Nanobody variants against a phage protein from Enterobacteriaceae

An aspartate on a target helix sits where the first two binding loops of the starting nanobody meet, with a proline from CDR1 and serines from CDR2 gathered around it. The target is a phage protein from Enterobacteriaceae, and the binder is a VHH of 116 residues. Every structure here is a model, and every gain, loss or tie in binding is a computed estimate rather than a measurement.

Target sequence: MNKLLSLELQKDILDALLVFHPHRMTADQYFDCFGDCDEFQMLANVDALIGQGLIDDTAIHVCDGEKFISLGS

Starting binder: QVQLVESGGGLVQPRGSLRLSCAASGFEDDYYPMSWYRQAPGKEREMVSTISSSGRVKNYSDSVKGRFTISRDNAKNTVYLHMNSLKPEDTAVYYCNAEGSEEDPWGQGTQVTVSS

Modelled complex:
């Protein structure tokens, strides 16, 4: 649990909202920026930011039982 | 006092290359996402490229994608714009700016002129 959370990664995620504002990241943009990150680590840190009220809960959506990350402001 | 100083502009022929630099000072212990903007005479300022504080996340306008590369060296508090395959349409004053900074720091800009 603590091993998955990274303040450095959370900063990168928050910065991504500024970098692409006012548009949501496309799938290609997401993979270019975060494709080298572990998917479970990404989900944990996005969920932590949602829980802190720093990003909208639409950043994680479920399709056919699978969780997907969609970053945008 | 936050200050941004752009440099590296000049007169180049079409299909030429330039590297712009944005030296930042006065940000204390923080790094900000940084952007390059450009403004040609009679036109509105437009975003060219943005880079995250760590340098991991980069974005480019459609007009420069594939030709320009943004990078940063946080040890030097400097952001770069590597411009390749330059076109006359790239002629403008280029400015850097810190995104999300309360102080709204703009530099003087650096002129890029691409002549036929």
């Amino acid at each position: 649990m603590n091993k998955l959370l990274s303040l450095e990664l959370q900063k990168d995620i928050l910065d991504a909202l500024l970098v692409f504002h006012p548009h949501r990241m496309t799938a290609d943009q997401y993979f270019d920026c975060f494709g080298d990150c572990d998917e479970f680590q990404m989900l944990a840190n996005v969920d932590a930011l949602i829980g802190q009220g720093l990003i909208d809960d639409t950043a994680i959506h479920v399709c056919d039982g699978e969780k997907f990350i969609s970053l945008g402001s | 006092q936050v200050q941004l100083v752009e440099s590296g502009g000049g007169l180049v022929q079409p299909r030429g290359s330039l590297r712009l630099s944005c030296a930042a000072s006065g940000f204390e212990d923080d790094y900000y996402p940084m952007s390059w903007y450009r403004q040609a005479p009679g036109k509105e300022r437009e975003m060219v490229s943005t880079i995250s504080s760590s340098g991991r996340v980069k974005n480019y306008s459609d007009s420069v994608k594939g030709r320009f590369t943004i990078s940063r060296d946080n040890a030097k508090n400097t952001v770069y714009l590597h411009m390749n395959s330059l076109k006359p349409e790239d002629t403008a004053v280029y400015y850097c700016n810190a995104e999300g900074s309360e102080e709204d720091p703009w530099g003087q800009g650096t002129q890029v002129t691409v002549s036929s």

Numbering runs sequentially along each chain and follows no antibody scheme. The aspartate is target D15. Around it, the target's helices present the charged K11 and D12 and the nonpolar A16, L18, V19, F20, C33 and F34, while D36 lies in a loop. Each variant is compared with the parent, meaning the best design so far. Mutations always refer to the binder.

The first variant combines S53N and R56T in CDR2. Binder S53 hydrogen bonds to target D15 through both backbone and side chain. Binder R56 forms salt bridges with target D12 and D36, lies against D12 and F34, and hydrogen bonds to the backbone of C33. With these mutations introduced, predicted affinity falls sharply, and the model cannot place the binder reliably. Threonine has neither the reach nor the charge of arginine, a plausible cause, although the asparagine may contribute.

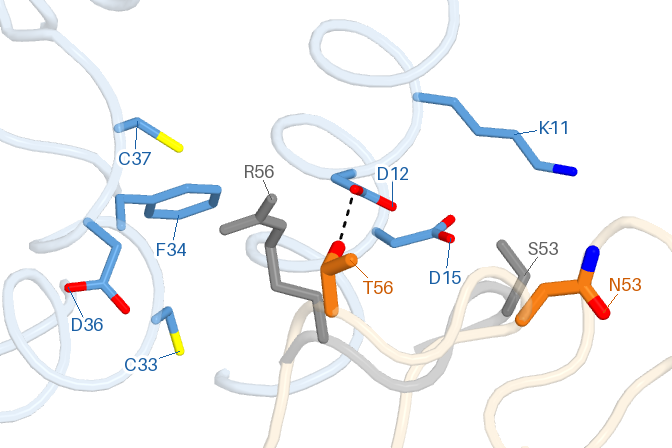
R56T and S53N near target D12, D15, F34 and D36, with old side chains in gray, new ones in orange and target residues in blue. Dashes in these pictures mark polar contacts in a single prediction; only those that persist from model to model count as bonds in the text.

The next variant pairs S52E with R56S. Binder S52 rests against target D15, and R56 spans target D12 and D36. The prediction is a large regression from the parent, with no dependable binding geometry. A glutamate beside D15 would bring like charges together just as the arginine's positive charge is removed, but the two effects cannot be separated.

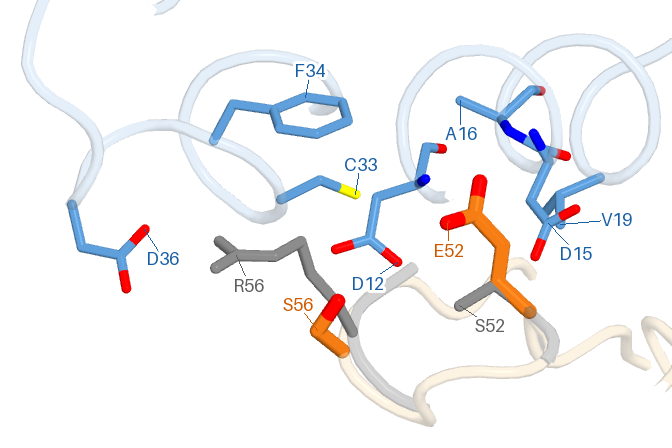
R56S and S52E, with the variant laid onto the parent's pose, near target D12, D15 and D36.

R56Y changes only the arginine, with its salt bridges and its contacts to target C33 and F34. Predicted affinity turns out much lower, and the binder finds no convincing position. Tyrosine is large and could in principle lie against F34, yet it cannot pair with the aspartates as a cation does. Bulk alone appears to be no substitute here. The starting design remains the parent.

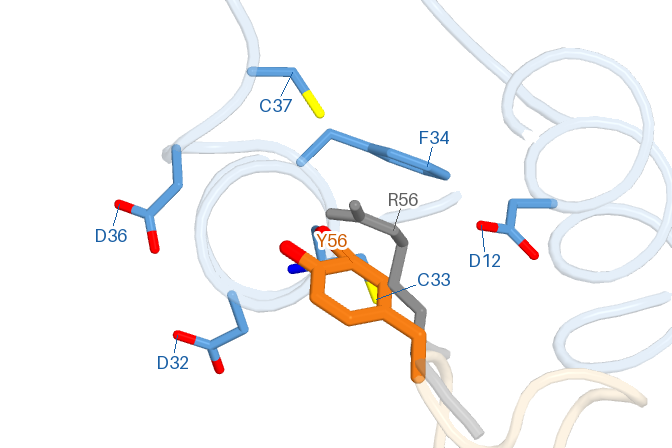
R56Y beside target D12, C33, F34 and D36.

E28P and Y31D both fall in CDR1. Binder E28 has no lasting contact with the target, and Y31 only grazes target K11. With the pair introduced, modelled affinity rises, and this variant becomes the parent. D31 makes a backbone hydrogen bond to K11, while P28 stays clear of the target. Elsewhere, binder P33 gains contact with target L18, and binder N59 loses its hydrogen bond to the backbone of target V19. An acidic residue suits a neighboring lysine, and proline may stiffen the loop, but neither mutation is tested alone.

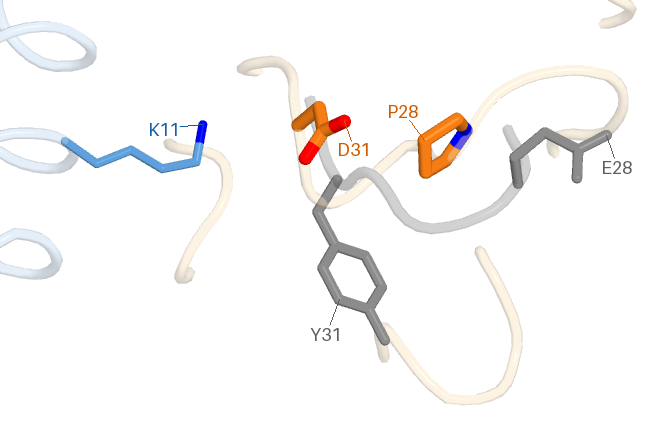
Y31D and E28P, with target K11.

S53A removes the hydroxyl from a serine that hydrogen bonds to target D15 through side chain and backbone. The computed result is an improvement on the parent, and the mutation is carried forward. A53 keeps the backbone bond, and binder N59 regains its bond to the backbone of target V19. The hydroxyl is evidently dispensable. Alanine may let the loop settle better, or may simply spare the cost of stripping water from a polar group.

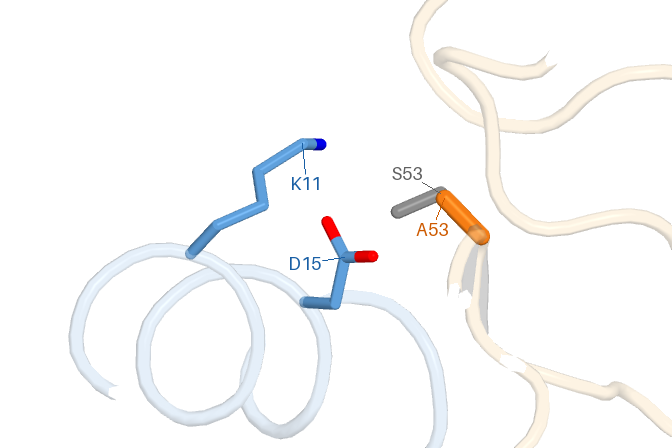
S53A beside target K11 and D15.

S52Y puts an aromatic ring in place of the small serine lying against target D15. Predicted affinity turns out far lower, and no trustworthy pose emerges. The likely problem is space, since CDR2 runs close to the helix here. That reading also fits the earlier variant carrying the larger glutamate at this position.

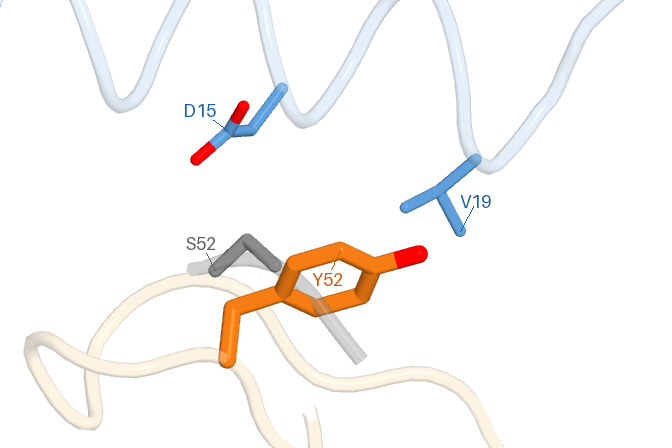
S52Y near target D15 and V19.

S54L and R56K alter residues that share target D12: binder S54 hydrogen bonds to it, and R56 forms a salt bridge with it as well as with D36. With both introduced, predicted affinity drops steeply, and the docking becomes uncertain. Leucine cannot donate the hydrogen bond. Lysine keeps the charge but lacks the flat guanidinium group that lets arginine engage several partners at once. Either change could be responsible.

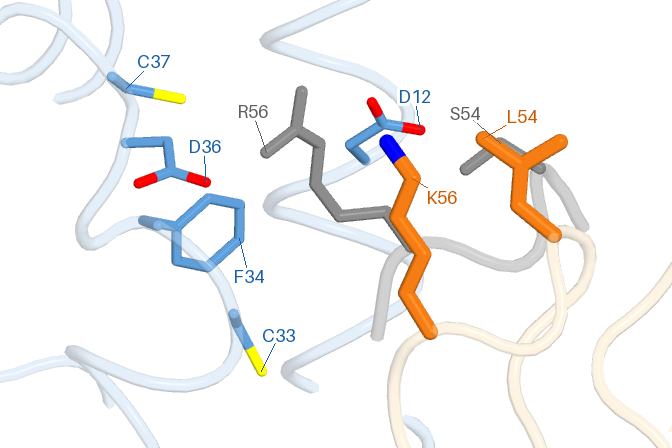
R56K and S54L near target D12, C33, F34 and D36.

S54G and R56P revisit the same serine and arginine at target D12. This variant is computed to be a major step back from the parent, again without a reliable pose. Neither new residue has a side chain that can bond to an aspartate, and a flexible glycine close to a rigid proline may also reshape the turn.

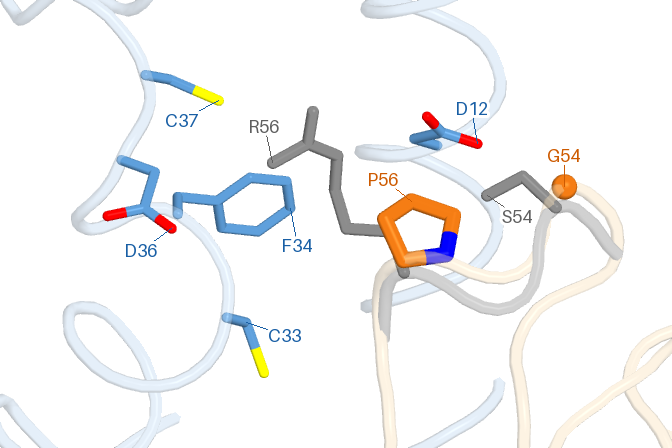
R56P and S54G near target D12, F34 and D36.

R56G and V57A shorten the arginine and its neighbor. Binder V57 sits in a nonpolar patch made of target A16, V19, F20, C33 and F34. Predicted affinity turns out lower, and the parent stays. G56 merely brushes C33, A57 reaches only A16 and V19, and binder E99 picks up contact with target L18. The lost salt bridges and thinner packing probably account for the decline. This variant still docks and loses less than the others that replace R56, so the arginine is not strictly required for a pose. The contacts do not explain the milder loss.

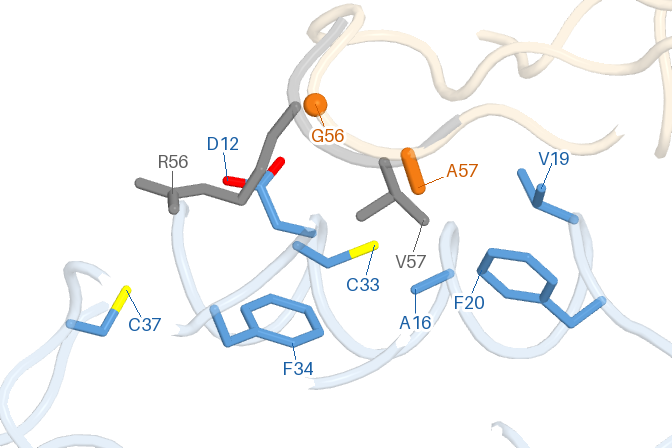
V57A and R56G against target D12, A16, V19, F20, C33 and F34.

The next pair is S54D and N59F. Binder S54 hydrogen bonds to target D12, while N59 bonds to the backbone of target V19 and lies against F20. With these mutations introduced, expected affinity falls a long way. The binder adopts a different pose, in which D54 is off the target and F59 touches target D12, D15, A16, C33 and F34, much of the surface formerly covered by binder R56 and V57. Repulsion between D54 and D12 may encourage the move, as may the ring's preference for a nonpolar surface. A well-packed new residue is of little use if the rest of the interface is displaced.

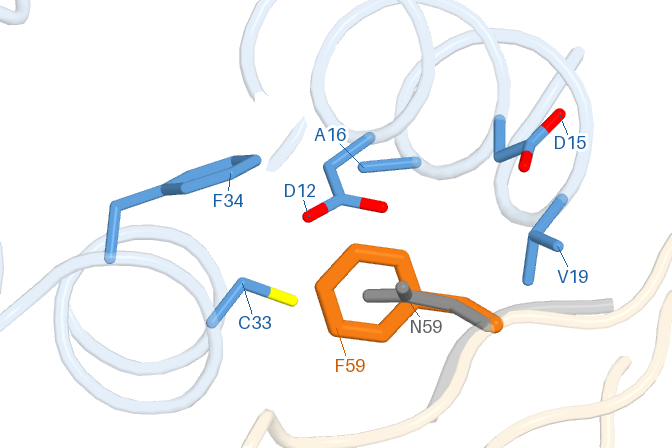
N59F, with the parent laid onto the new pose, near target D12, D15, A16, C33 and F34.

P33A and T50N change residues facing the target helix. Binder P33 touches target D15 and L18, and T50 touches V19. The model makes this a large regression from the parent. A33 no longer holds any contact, while N50 still meets V19. The missing packing at position 33 is a reasonable suspect, though a polar amide against valine may also be costly.

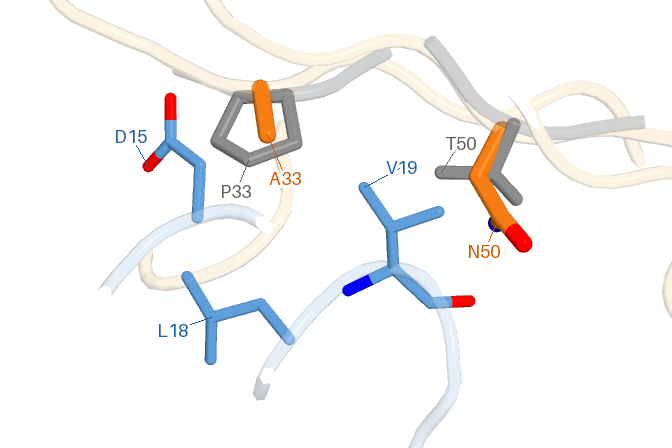
P33A and T50N facing target D15, L18 and V19.

A53G comes together with G100P in CDR3. Binder A53 makes the backbone bond to target D15, and G100 has only a glancing contact with target L18. Computed affinity turns out lower, so neither is kept. G53 retains the bond and P100 is out of contact, which explains little. Glycine may loosen CDR2, or proline may constrain CDR3 unfavorably.

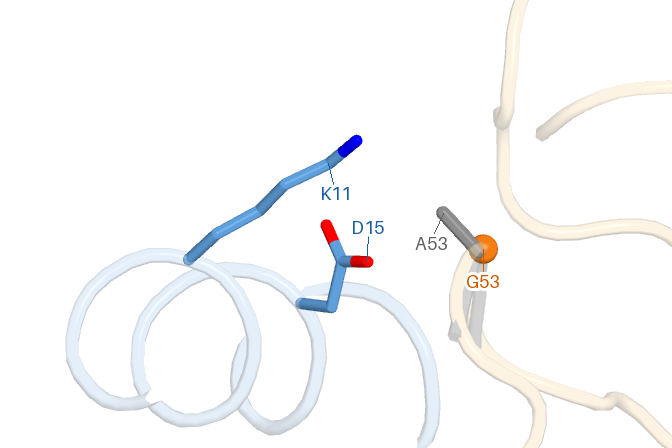
A53G beside target K11 and D15.

D31N and R56K are both conservative substitutions. In the current parent, binder D31 holds target K11 through a salt bridge as well as the backbone bond, and R56 bridges target D12 and D36. With the two introduced, predicted affinity falls heavily, and the binder has no well-defined placement. Asparagine gives up the charge that complements K11. Lysine has now appeared in two strongly disfavored variants, which suggests that charge alone is insufficient at position 56, although it is accompanied by another mutation each time.

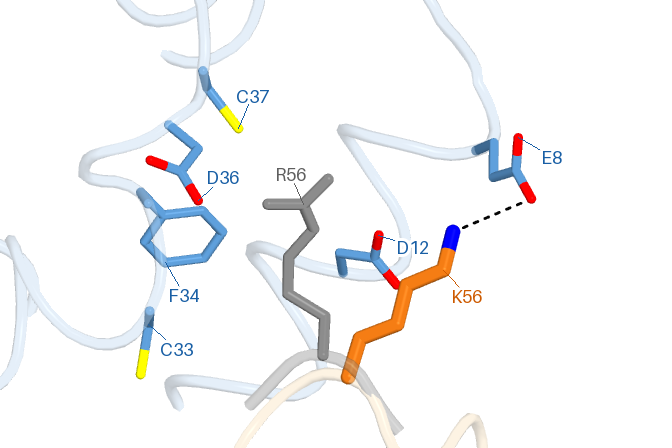
R56K near target D12, C33, F34 and D36.

P33I is paired with E103L. Binder P33 lies against target D15 and L18, whereas E103 in CDR3 makes no persistent contact. The prediction is an improvement on the parent, and both mutations are carried forward. I33 touches the same target residues, L103 remains out of contact, and binder D31 loses its backbone bond to K11 but keeps the salt bridge. Isoleucine may fit more snugly against L18. Removing a negative charge from a binder facing an acidic site could also help, so the credit remains shared.

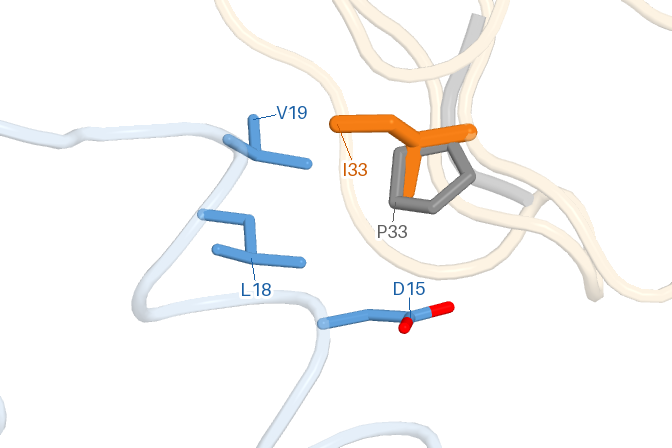
P33I against target D15, L18 and V19.

I33G removes the side chain that now covers target D15 and L18. Predicted affinity turns out far lower, and the isoleucine stays. G33 makes no lasting contact, and the damage extends to CDR2, where binder A53 loses its bond to D15 and V57 loses touch with target F34. Taken with the alanine variant, this suggests that position 33 needs enough nonpolar bulk to seat the binder on the helix.

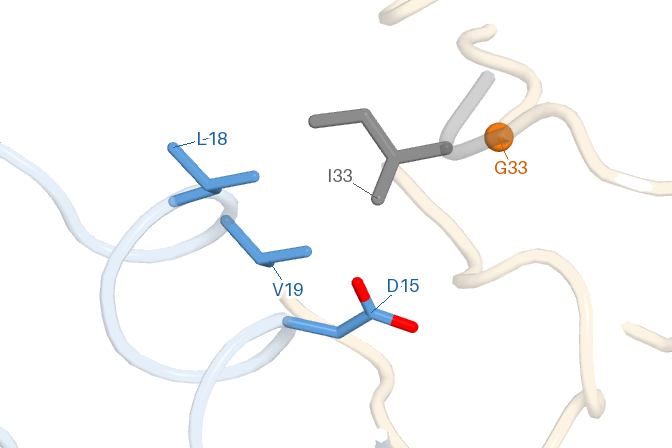
I33G facing target D15, L18 and V19.

D29T and D104N neutralize aspartates in CDR1 and CDR3, neither of which is in regular contact with the target. With them introduced, modelled affinity holds about steady, and the parent is retained. The new residues also stay off the target. Binder I33 adds contact with target V19 while D31 loses its salt bridge to K11, changes that may offset each other. Reducing the binder's negative charge is not in itself enough for a predicted gain.

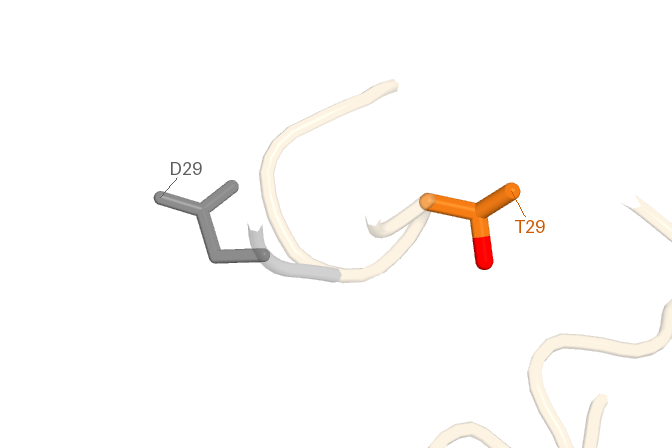
D29T, with the parent laid onto the new pose and no target residue close enough to draw.

D29T appears again with G100D. In this parent, neither binder D29 nor G100 keeps contact with the target. The computed result is essentially no change from the parent, and the pair is not adopted. T29 and D100 remain out of contact, and again I33 gains target V19 while D31 gives up the salt bridge. These positions seem to tolerate such changes because they lie outside the interface.

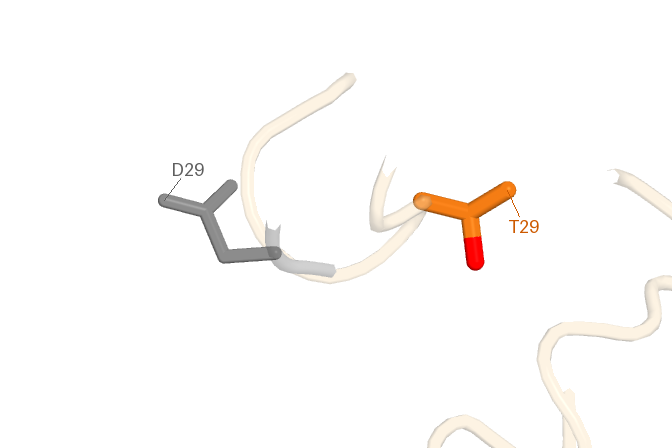
D29T in the variant with G100D, with the parent laid onto the new pose and no target residue close enough to draw.

The best design overall is the parent established by P33I and E103L, which also carries E28P, Y31D and S53A. It is predicted to bind far better than the starting nanobody, and its interface is modelled with confidence.

Final binder: QVQLVESGGGLVQPRGSLRLSCAASGFPDDDYIMSWYRQAPGKEREMVSTISASGRVKNYSDSVKGRFTISRDNAKNTVYLHMNSLKPEDTAVYYCNAEGSELDPWGQGTQVTVSS

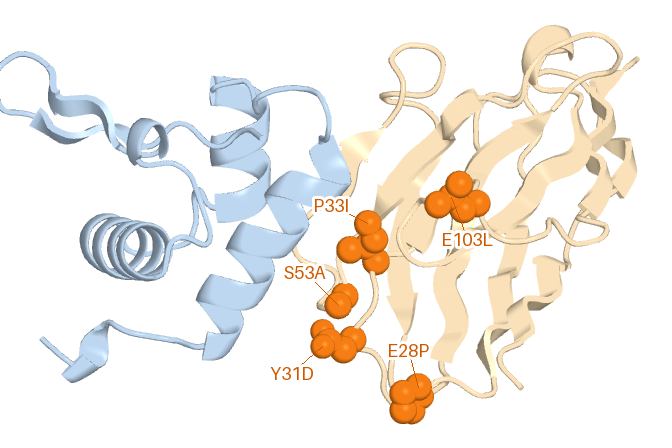
The whole final complex, with the target in pale blue, the binder in pale orange and side chains that differ from the start as orange spheres.

Against this target, the predictions favor an interface carried by CDR2 and supported by CDR1. Binder position 56 does best as arginine, reaching target D12 and D36 while lying against F34 and bonding to the backbone of C33. Position 57 suits a nonpolar side chain such as valine, large enough to span A16, V19, F20, C33 and F34. Near target D15 and D12, small residues are preferred: serine at 52, alanine at 53 with its backbone bond, and serine at 54 as a hydrogen bond donor. Binder T50 and N59 complete the contact with target V19 and F20, though the evidence for these, as for 54 and 57, comes only from paired mutations. In CDR1, the favored design has a substantial nonpolar residue at 33 against target L18 and an aspartate at 31 beside K11.

The predictions argue against replacing R56, crowding position 52 or cutting back position 33. They also suggest avoiding acidic side chains next to target D12 and D15, and a large ring at 59 that may shift the pose.